The target was a DUF3263 domain-containing protein from Williamsia, and the sequence used may represent just one domain of it. Its site, a largely helical surface bordered by loops, was engaged by a nanobody of 123 residues.

Target sequence: MYASTRIQQHIARWTPDRYDTAMIEFALQWQYFGGGDAAEIFETFGLPERHYFQRLLGWMSADGVPGVDDDARCRITEVCHRRLAA

Starting nanobody: QVQLQESGGGLVQAGGSLRLSCTTSGLPSSIREISWFRQAPGEEREFVGAILLLSGITDYADSVKGRFTISRDNAKNTFYLQMNSLKTEDTAVYYCAASSKYIAYSPSDVDYWGQGTQVTVSS

All structures and binding effects described here were predicted by computation, and none was measured. Numbering runs sequentially along each chain and follows no antibody scheme.

At the centre of the site lay target Glu25, on a helix that also presented Thr21, Ala22, Leu28 and Gln29. In the starting complex, Glu25 formed hydrogen bonds with the backbone of binder residues 53 to 55 in CDR2 and with the side chain of binder Ser55. CDR3 lay alongside, reaching target Arg18, Phe26 and Thr44. Each variant was made by swapping binder residues in the incumbent, the best design so far, and was compared with it.

## Variant 1: R32K

Binder Arg32, in CDR1, rested against target Gln29 and hydrogen-bonded to it. The predicted interaction between the target and the R32K variant was essentially unaffected. Lysine only grazed target Glu25 and Gln29, suggesting that the lost hydrogen bond had been worth little. The starting design remained the incumbent.

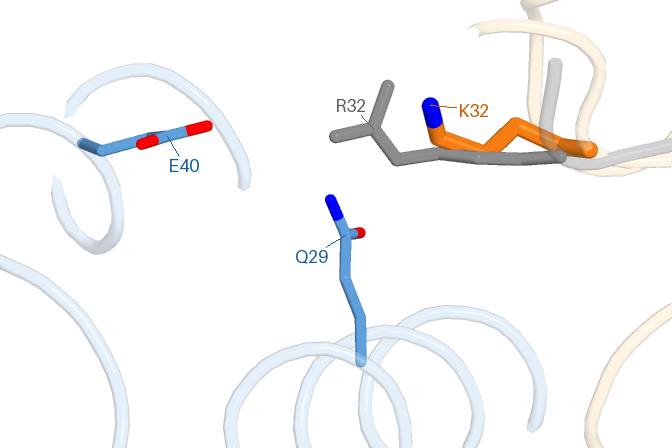
R32K is shown near target Gln29 and Glu40, with the old side chain in gray, the new one in orange and target residues in blue. These views use one predicted model apiece and draw its polar contacts as dashes; only those that persist from model to model count as bonds in the text.

## Variant 2: I57Y, Y102N, I103D, P107H

Binder Ile57 touched target Thr21 and Pro66, Tyr102 spanned target Ala22, Glu25, Phe26, Gln29 and Thr44, and Ile103 met target Arg18 and Ala22. Pro107 had no stable contact. Once the swaps were introduced, the nanobody became a weaker predicted binder and was set aside. No reliable pose emerged. Placing small polar groups where CDR3 had offered broad packing surfaces was one plausible cause.

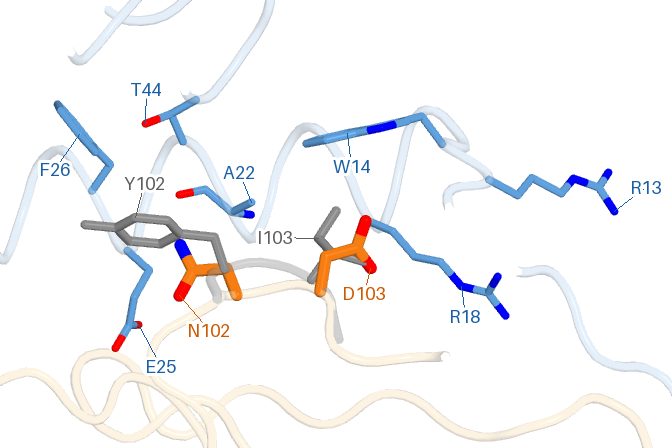
Y102N and I103D are overlaid on the earlier pose, near target Arg18, Ala22, Glu25, Phe26 and Thr44.

## Variant 3: R32K, I57L

The swap at binder Arg32, beside target Gln29, was paired with one at Ile57, which lay against target Thr21 and Pro66. Introducing both increased the computed affinity, and this variant became the incumbent. Lys32 leaned on target Gln29, while Leu57 kept its predecessor's partners and added target Ile24. Because R32K alone had been neutral, I57L probably supplied the gain. Leucine branches farther from the backbone than isoleucine, which may have suited this hydrophobic patch.

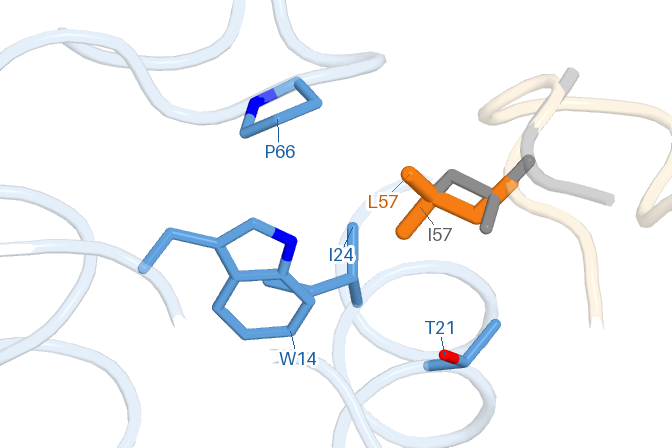
I57L is shown with target Trp14, Thr21, Ile24 and Pro66.

## Variant 4: L54V, L57Y

Binder Leu54 covered target Glu25, Leu28 and Gln29, and Leu57 sat against target Thr21, Ile24 and Pro66. According to the model, the pair of swaps likely diminished binding, so neither was kept. Val54 fell short of target Gln29, and Tyr57 exchanged target Ile24 for Pro16. The pose shifted, separating binder Tyr102 from target Phe26. Either the shorter valine or the bulkier tyrosine could have disturbed the fit.

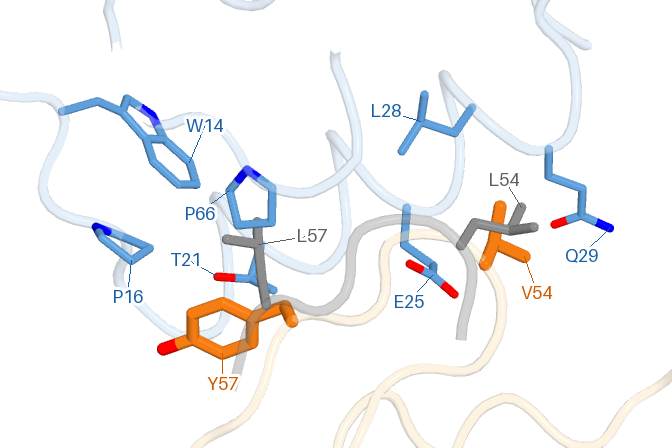
L57Y and L54V are shown with target Pro16, Thr21, Glu25, Leu28, Gln29 and Pro66.

## Variant 5: L52F, L54H, I103L, Y105R

In CDR2, Leu52 touched target Thr21 and Glu25, and Leu54 lay farther along the same helix. In CDR3, Ile103 met target Tyr19 and Ala22, and Tyr105 met target Arg18. The modelled interaction suffered with these swaps, and the incumbent stood. The variant could not be placed with confidence. An arginine near target Arg18 might have been repelled, but no single swap could be blamed.

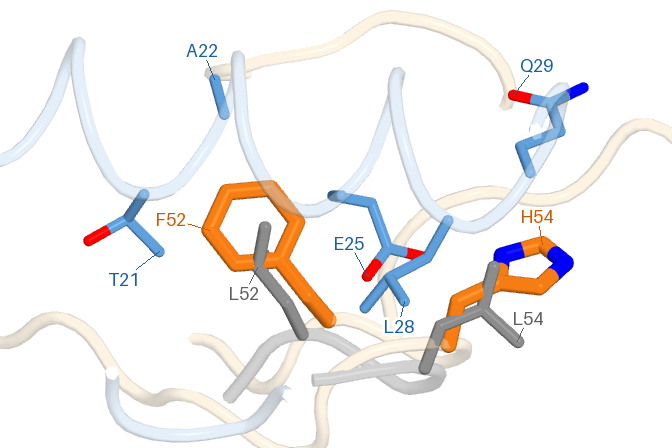
L54H and L52F are shown with target Thr21, Ala22, Glu25, Leu28 and Gln29.

## Variant 6: L52F

Binder Leu52, against target Thr21 and Glu25, was now changed alone. With L52F in place, the nanobody became a tighter predicted binder and took over as incumbent. Phenylalanine retained both contacts and added target Arg18 and Ala22. The ring probably covered the helix more fully, with the small alanine leaving it room. A useful swap had thus been hidden among the changes of variant 5.

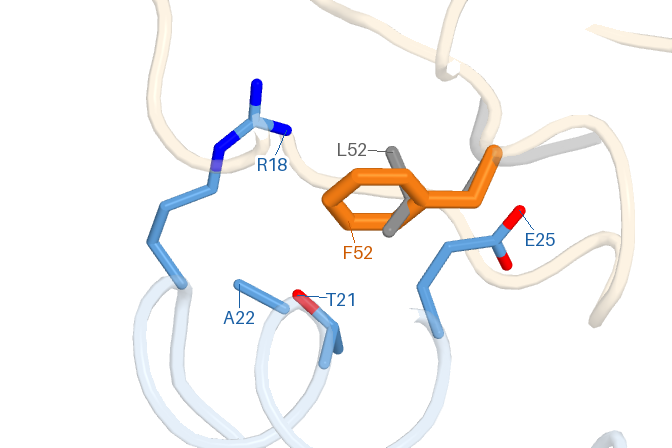
L52F is shown with target Arg18, Thr21, Ala22 and Glu25.

## Variant 7: K32R, L54V

Binder Lys32 and Leu54 both touched target Gln29, and the leucine also covered target Glu25 and Leu28. Introducing these swaps greatly decreased the predicted affinity, and both were dropped. Arg32 recovered its hydrogen bond to Gln29, but Val54 again failed to reach that residue. Since arginine and lysine had earlier seemed interchangeable, valine was the likelier culprit.

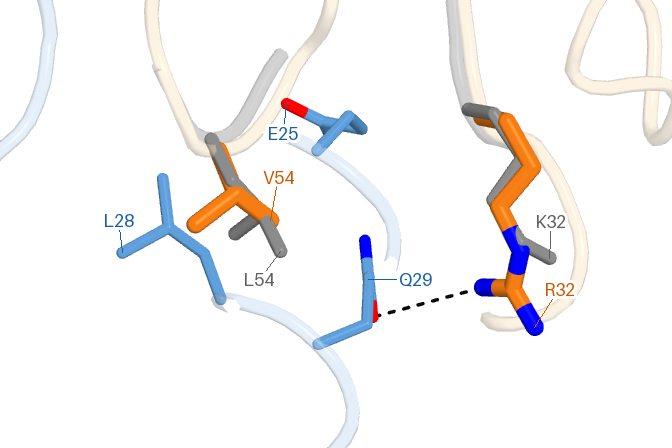
L54V and K32R are shown with target Glu25, Leu28 and Gln29.

## Variant 8: E33R, L54I

Binder Glu33, in CDR1, formed a salt bridge with target Arg18, while Leu54 still covered target Glu25, Leu28 and Gln29. The model indicated that these swaps likely enhanced binding, and both were carried forward. Ile54 preserved all of leucine's contacts, including the one valine had lost, whereas Arg33 found no steady partner. Binder Ile103 gained target Phe45 and Tyr105 hydrogen-bonded to the backbone of target Arg18, although CDR2 lost some packing on target Arg18 and Gly67. The salt bridge appeared dispensable, but the gain could not be assigned to either swap.

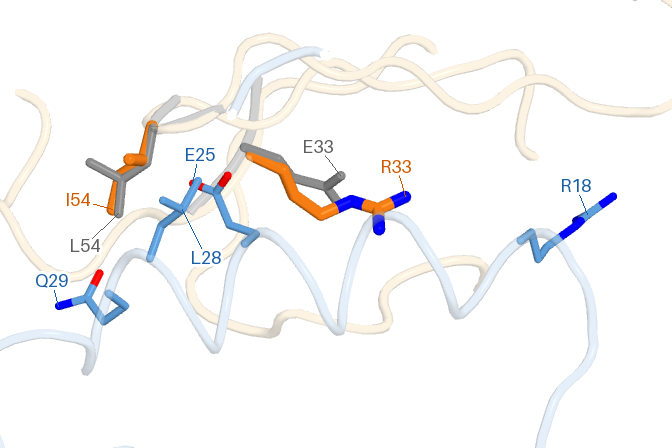
L54I and E33R are shown with target Arg18, Glu25, Leu28 and Gln29.

## Variant 9: L53F, L57I, D59F, Y105W

Binder Leu53 bonded to target Glu25 through its backbone, and Leu57 occupied the patch around target Ile24. Asp59 brushed target Arg18 and Thr21, and Tyr105 held target Arg18. The computed interaction suffered, leaving the incumbent in place. Positions 53 and 57 kept their partners, but the pose moved, with Phe59 meeting target Asp17 and Trp105 meeting target Trp14. These new contacts may not have repaid the loss of the tyrosine's hold on Arg18.

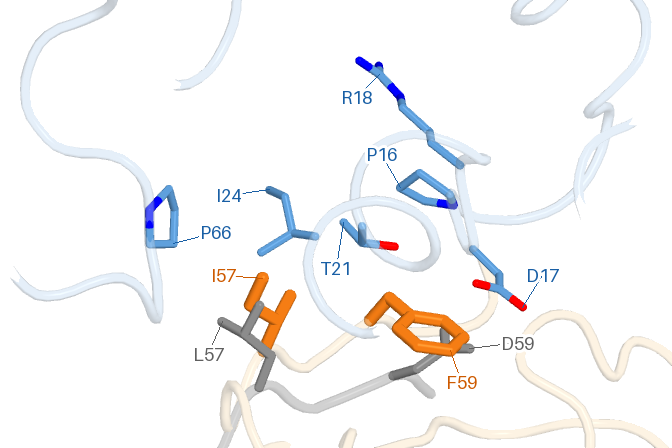
L57I and D59F are shown with target Asp17, Arg18, Thr21, Ile24 and Pro66.

## Variant 10: L57S, D59L

Binder Leu57 lay against target Thr21, Ile24 and Pro66, whereas Asp59 made only glancing contact. Once both were swapped, the nanobody became a much weaker binder in the prediction and was discarded. Leu59 settled against target Arg18 and Thr21, but Ser57 lost target Ile24 and scarcely reached the rest of the patch. Small, polar serine probably left hydrophobic surface uncovered, although its effect was not isolated.

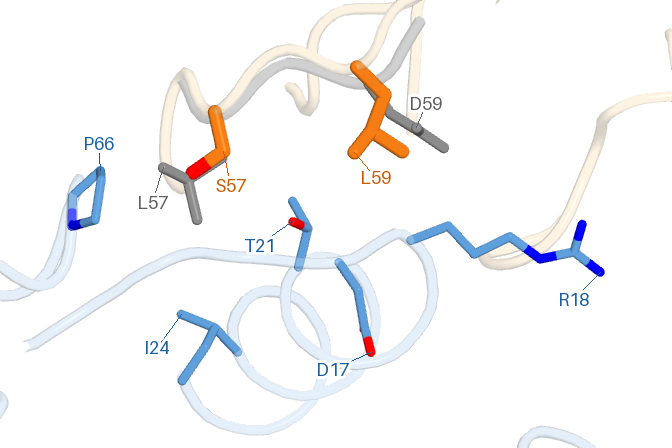
L57S and D59L are shown with target Arg18, Thr21, Ile24 and Pro66.

## Variant 11: L57F, Y102S

Binder Leu57 covered the target's Ile24 patch, and Tyr102 rested on target Glu25, Phe26 and Thr44. Introducing the swaps sharply decreased the expected affinity, so the incumbent was retained. There was no dependable pose to inspect. Crowding at position 57 and loss of the ring at 102 were both plausible explanations.

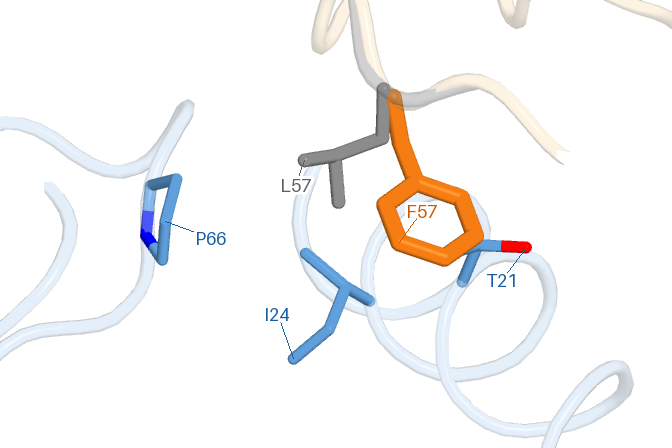
L57F is overlaid on the earlier pose, beside target Thr21, Ile24 and Pro66.

## Variant 12: K32N, F52Y, I54G, D59W

Binder Lys32 and Asp59 only skimmed the target, while Phe52 covered target Thr21, Ala22 and Glu25, and Ile54 covered target Glu25, Leu28 and Gln29. By the model's account, the swaps likely diminished binding severely, and none was kept. Asn32 and Tyr52 matched their predecessors' contacts, and Trp59 reached target Asp17 and Arg18. Gly54 kept its backbone bond but offered no packing, and neighbouring Leu53 lost its bond to target Glu25. Glycine may have both emptied a contact and loosened the loop.

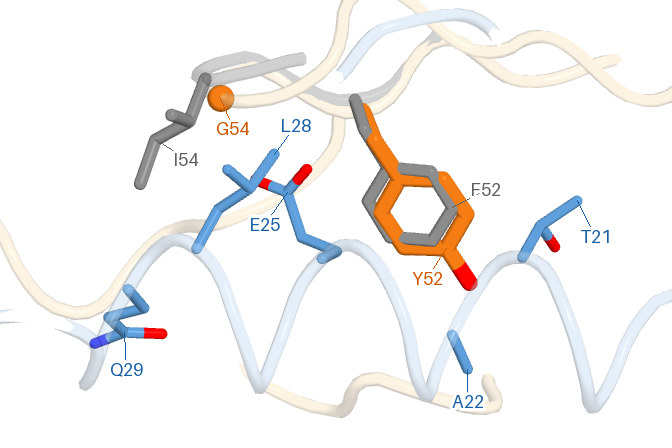
F52Y and I54G are shown with target Thr21, Ala22, Glu25, Leu28 and Gln29.

## Variant 13: S29F, F52L, I54L, Y105D

Binder Ser29 had no lasting contact, Phe52 and Ile54 flanked target Glu25, and Tyr105 engaged target Arg18. The predicted interaction with this variant suffered, and it was not adopted. Phe29 found no partner, and Leu54 matched isoleucine's contacts. Leu52 lost target Thr21 and Ala22, while Asp105 formed a salt bridge with target Arg18. Given variant 6, removing the ring at 52 probably contributed to a loss that the new charge pair did not offset.

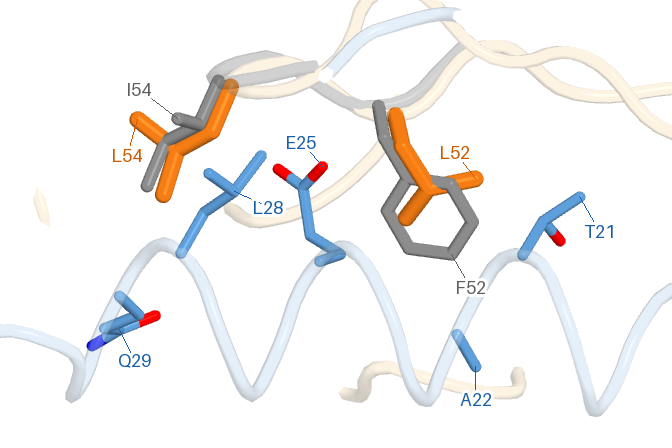
I54L and F52L are shown with target Thr21, Ala22, Glu25, Leu28 and Gln29.

## Variant 14: D59P, Y102M

Binder Asp59 lightly touched target Arg18 and Thr21, and Tyr102 lay on target Glu25, Phe26 and Thr44. With the two swaps, the nanobody became a far weaker modelled binder and was rejected. Met102 kept the same partners and Pro59 grazed target Thr21, but the pose shifted and binder Ile103 lost target Phe45. The contacts alone hardly explained so large a drop. Proline might have strained the backbone, or flexible methionine might have substituted poorly for a flat ring.

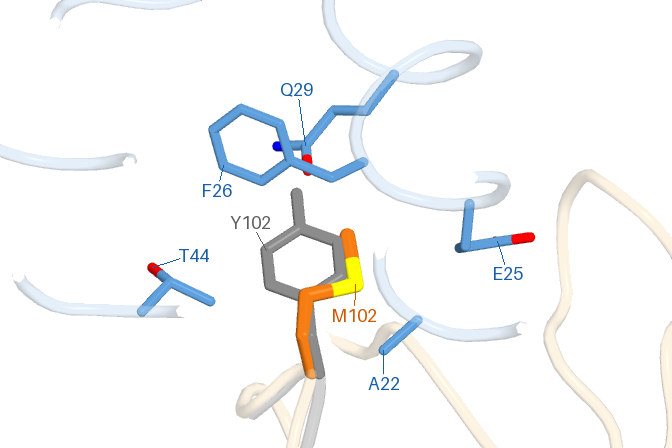
Y102M is shown near target Glu25, Phe26 and Thr44, with the old binder overlaid on the new pose.

## Variant 15: L57Y, Y102R

Binder Leu57, on the target's Ile24 patch, was swapped together with Tyr102, beside target Phe26 and Thr44. Introducing the pair greatly decreased the computed affinity, and the incumbent stayed. No trustworthy pose was available to explain why. Tyrosine at 57 and a nonaromatic residue at 102 had each accompanied earlier losses, though never as lone swaps.

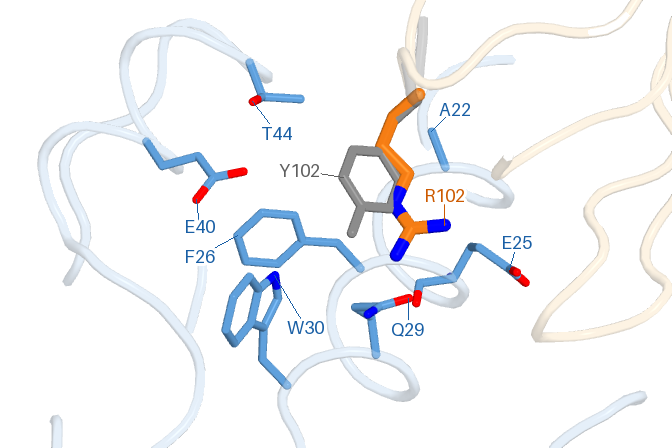
Y102R is overlaid on the earlier pose, near target Glu25, Phe26, Trp30, Glu40 and Thr44.

## Variant 16: L53K, Y102F, I103R, Y105T

Binder Leu53 made a backbone bond to target Glu25. In CDR3, Tyr102 touched target Glu25, Phe26 and Thr44, Ile103 touched target Tyr19 and Phe45, and Tyr105 held target Arg18. The model suggested that the swaps likely enhanced binding, and all four entered the incumbent.

Lys53 kept the backbone bond and Phe102 kept the ring's packing, while Thr105 had no steady contact. Arg103 lay against target Ala22 and Phe45 and formed a salt bridge with target Asp20. Binder Asp59 also gained a hydrogen bond to target Thr21, and Leu57 reached target Tyr19. Arginine can pack with its stem while pairing its charged tip, an attractive explanation that was not tested separately.

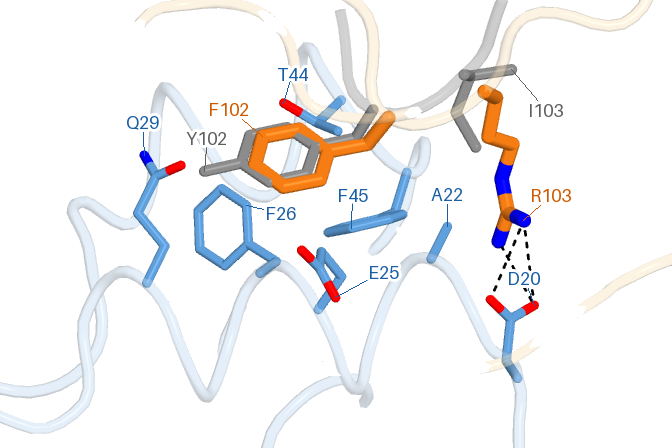
Y102F and I103R are shown with target Asp20, Ala22, Glu25, Phe26, Thr44 and Phe45.

## Variant 17: K32G, S55G

Binder Lys32 brushed target Glu25 and Gln29, and Ser55 bonded to target Glu25 through both backbone and hydroxyl. The predicted interaction suffered heavily, and the swaps were discarded. The binding geometry was uncertain. Losing the hydroxyl could have weakened the network around Glu25, and the glycines could have made both loops more flexible.

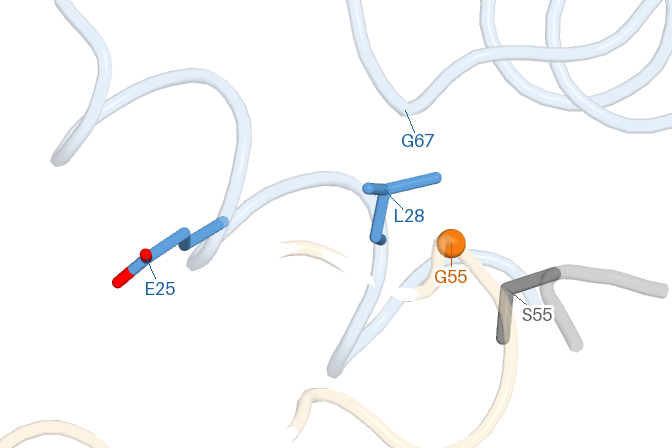
S55G is shown with target Glu25, Leu28 and Gly67.

## The resulting design

Variant 16 was the best design overall, with far better predicted binding than the start and a confidently modelled interface. It carried R32K, E33R, L52F, L53K, L54I, I57L, Y102F, I103R and Y105T.

Final sequence: QVQLQESGGGLVQAGGSLRLSCTTSGLPSSIKRISWFRQAPGEEREFVGAIFKISGLTDYADSVKGRFTISRDNAKNTFYLQMNSLKTEDTAVYYCAASSKFRATSPSDVDYWGQGTQVTVSS

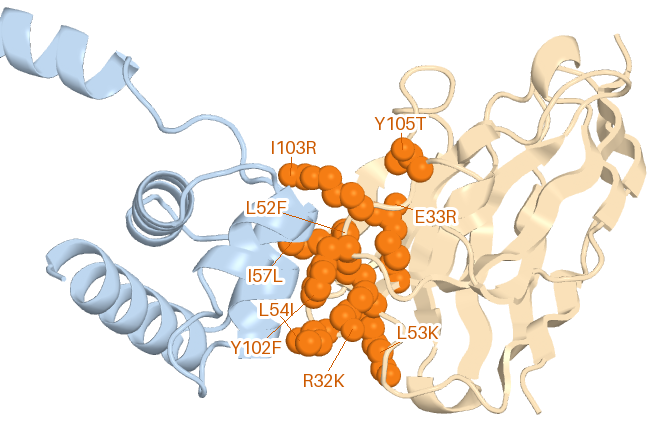
The whole complex is shown with the target in pale blue, the binder in pale orange and side chains that differ from the start as orange spheres.

The predictions favored a binder that held target Glu25 with the backbone of residues 53 to 55 and the hydroxyl of Ser55, then surrounded those bonds with well-fitted hydrophobic groups. These were phenylalanine at 52 over target Thr21 and Ala22, isoleucine or leucine at 54 reaching target Leu28 and Gln29, and leucine at 57 against target Ile24 and Pro66. In CDR3, they favored an aromatic ring at 102 against target Phe26 and Thr44 and, as part of a combined change, arginine at 103 near target Asp20. Contacts with target Arg18 appeared optional.

The predictions disfavored variants with valine or glycine at 54, serine or an aromatic ring at 57, a nonaromatic residue at 102, or glycines at 32 and 55. Those warnings all came from combined swaps, so each was less certain than the case for phenylalanine at 52.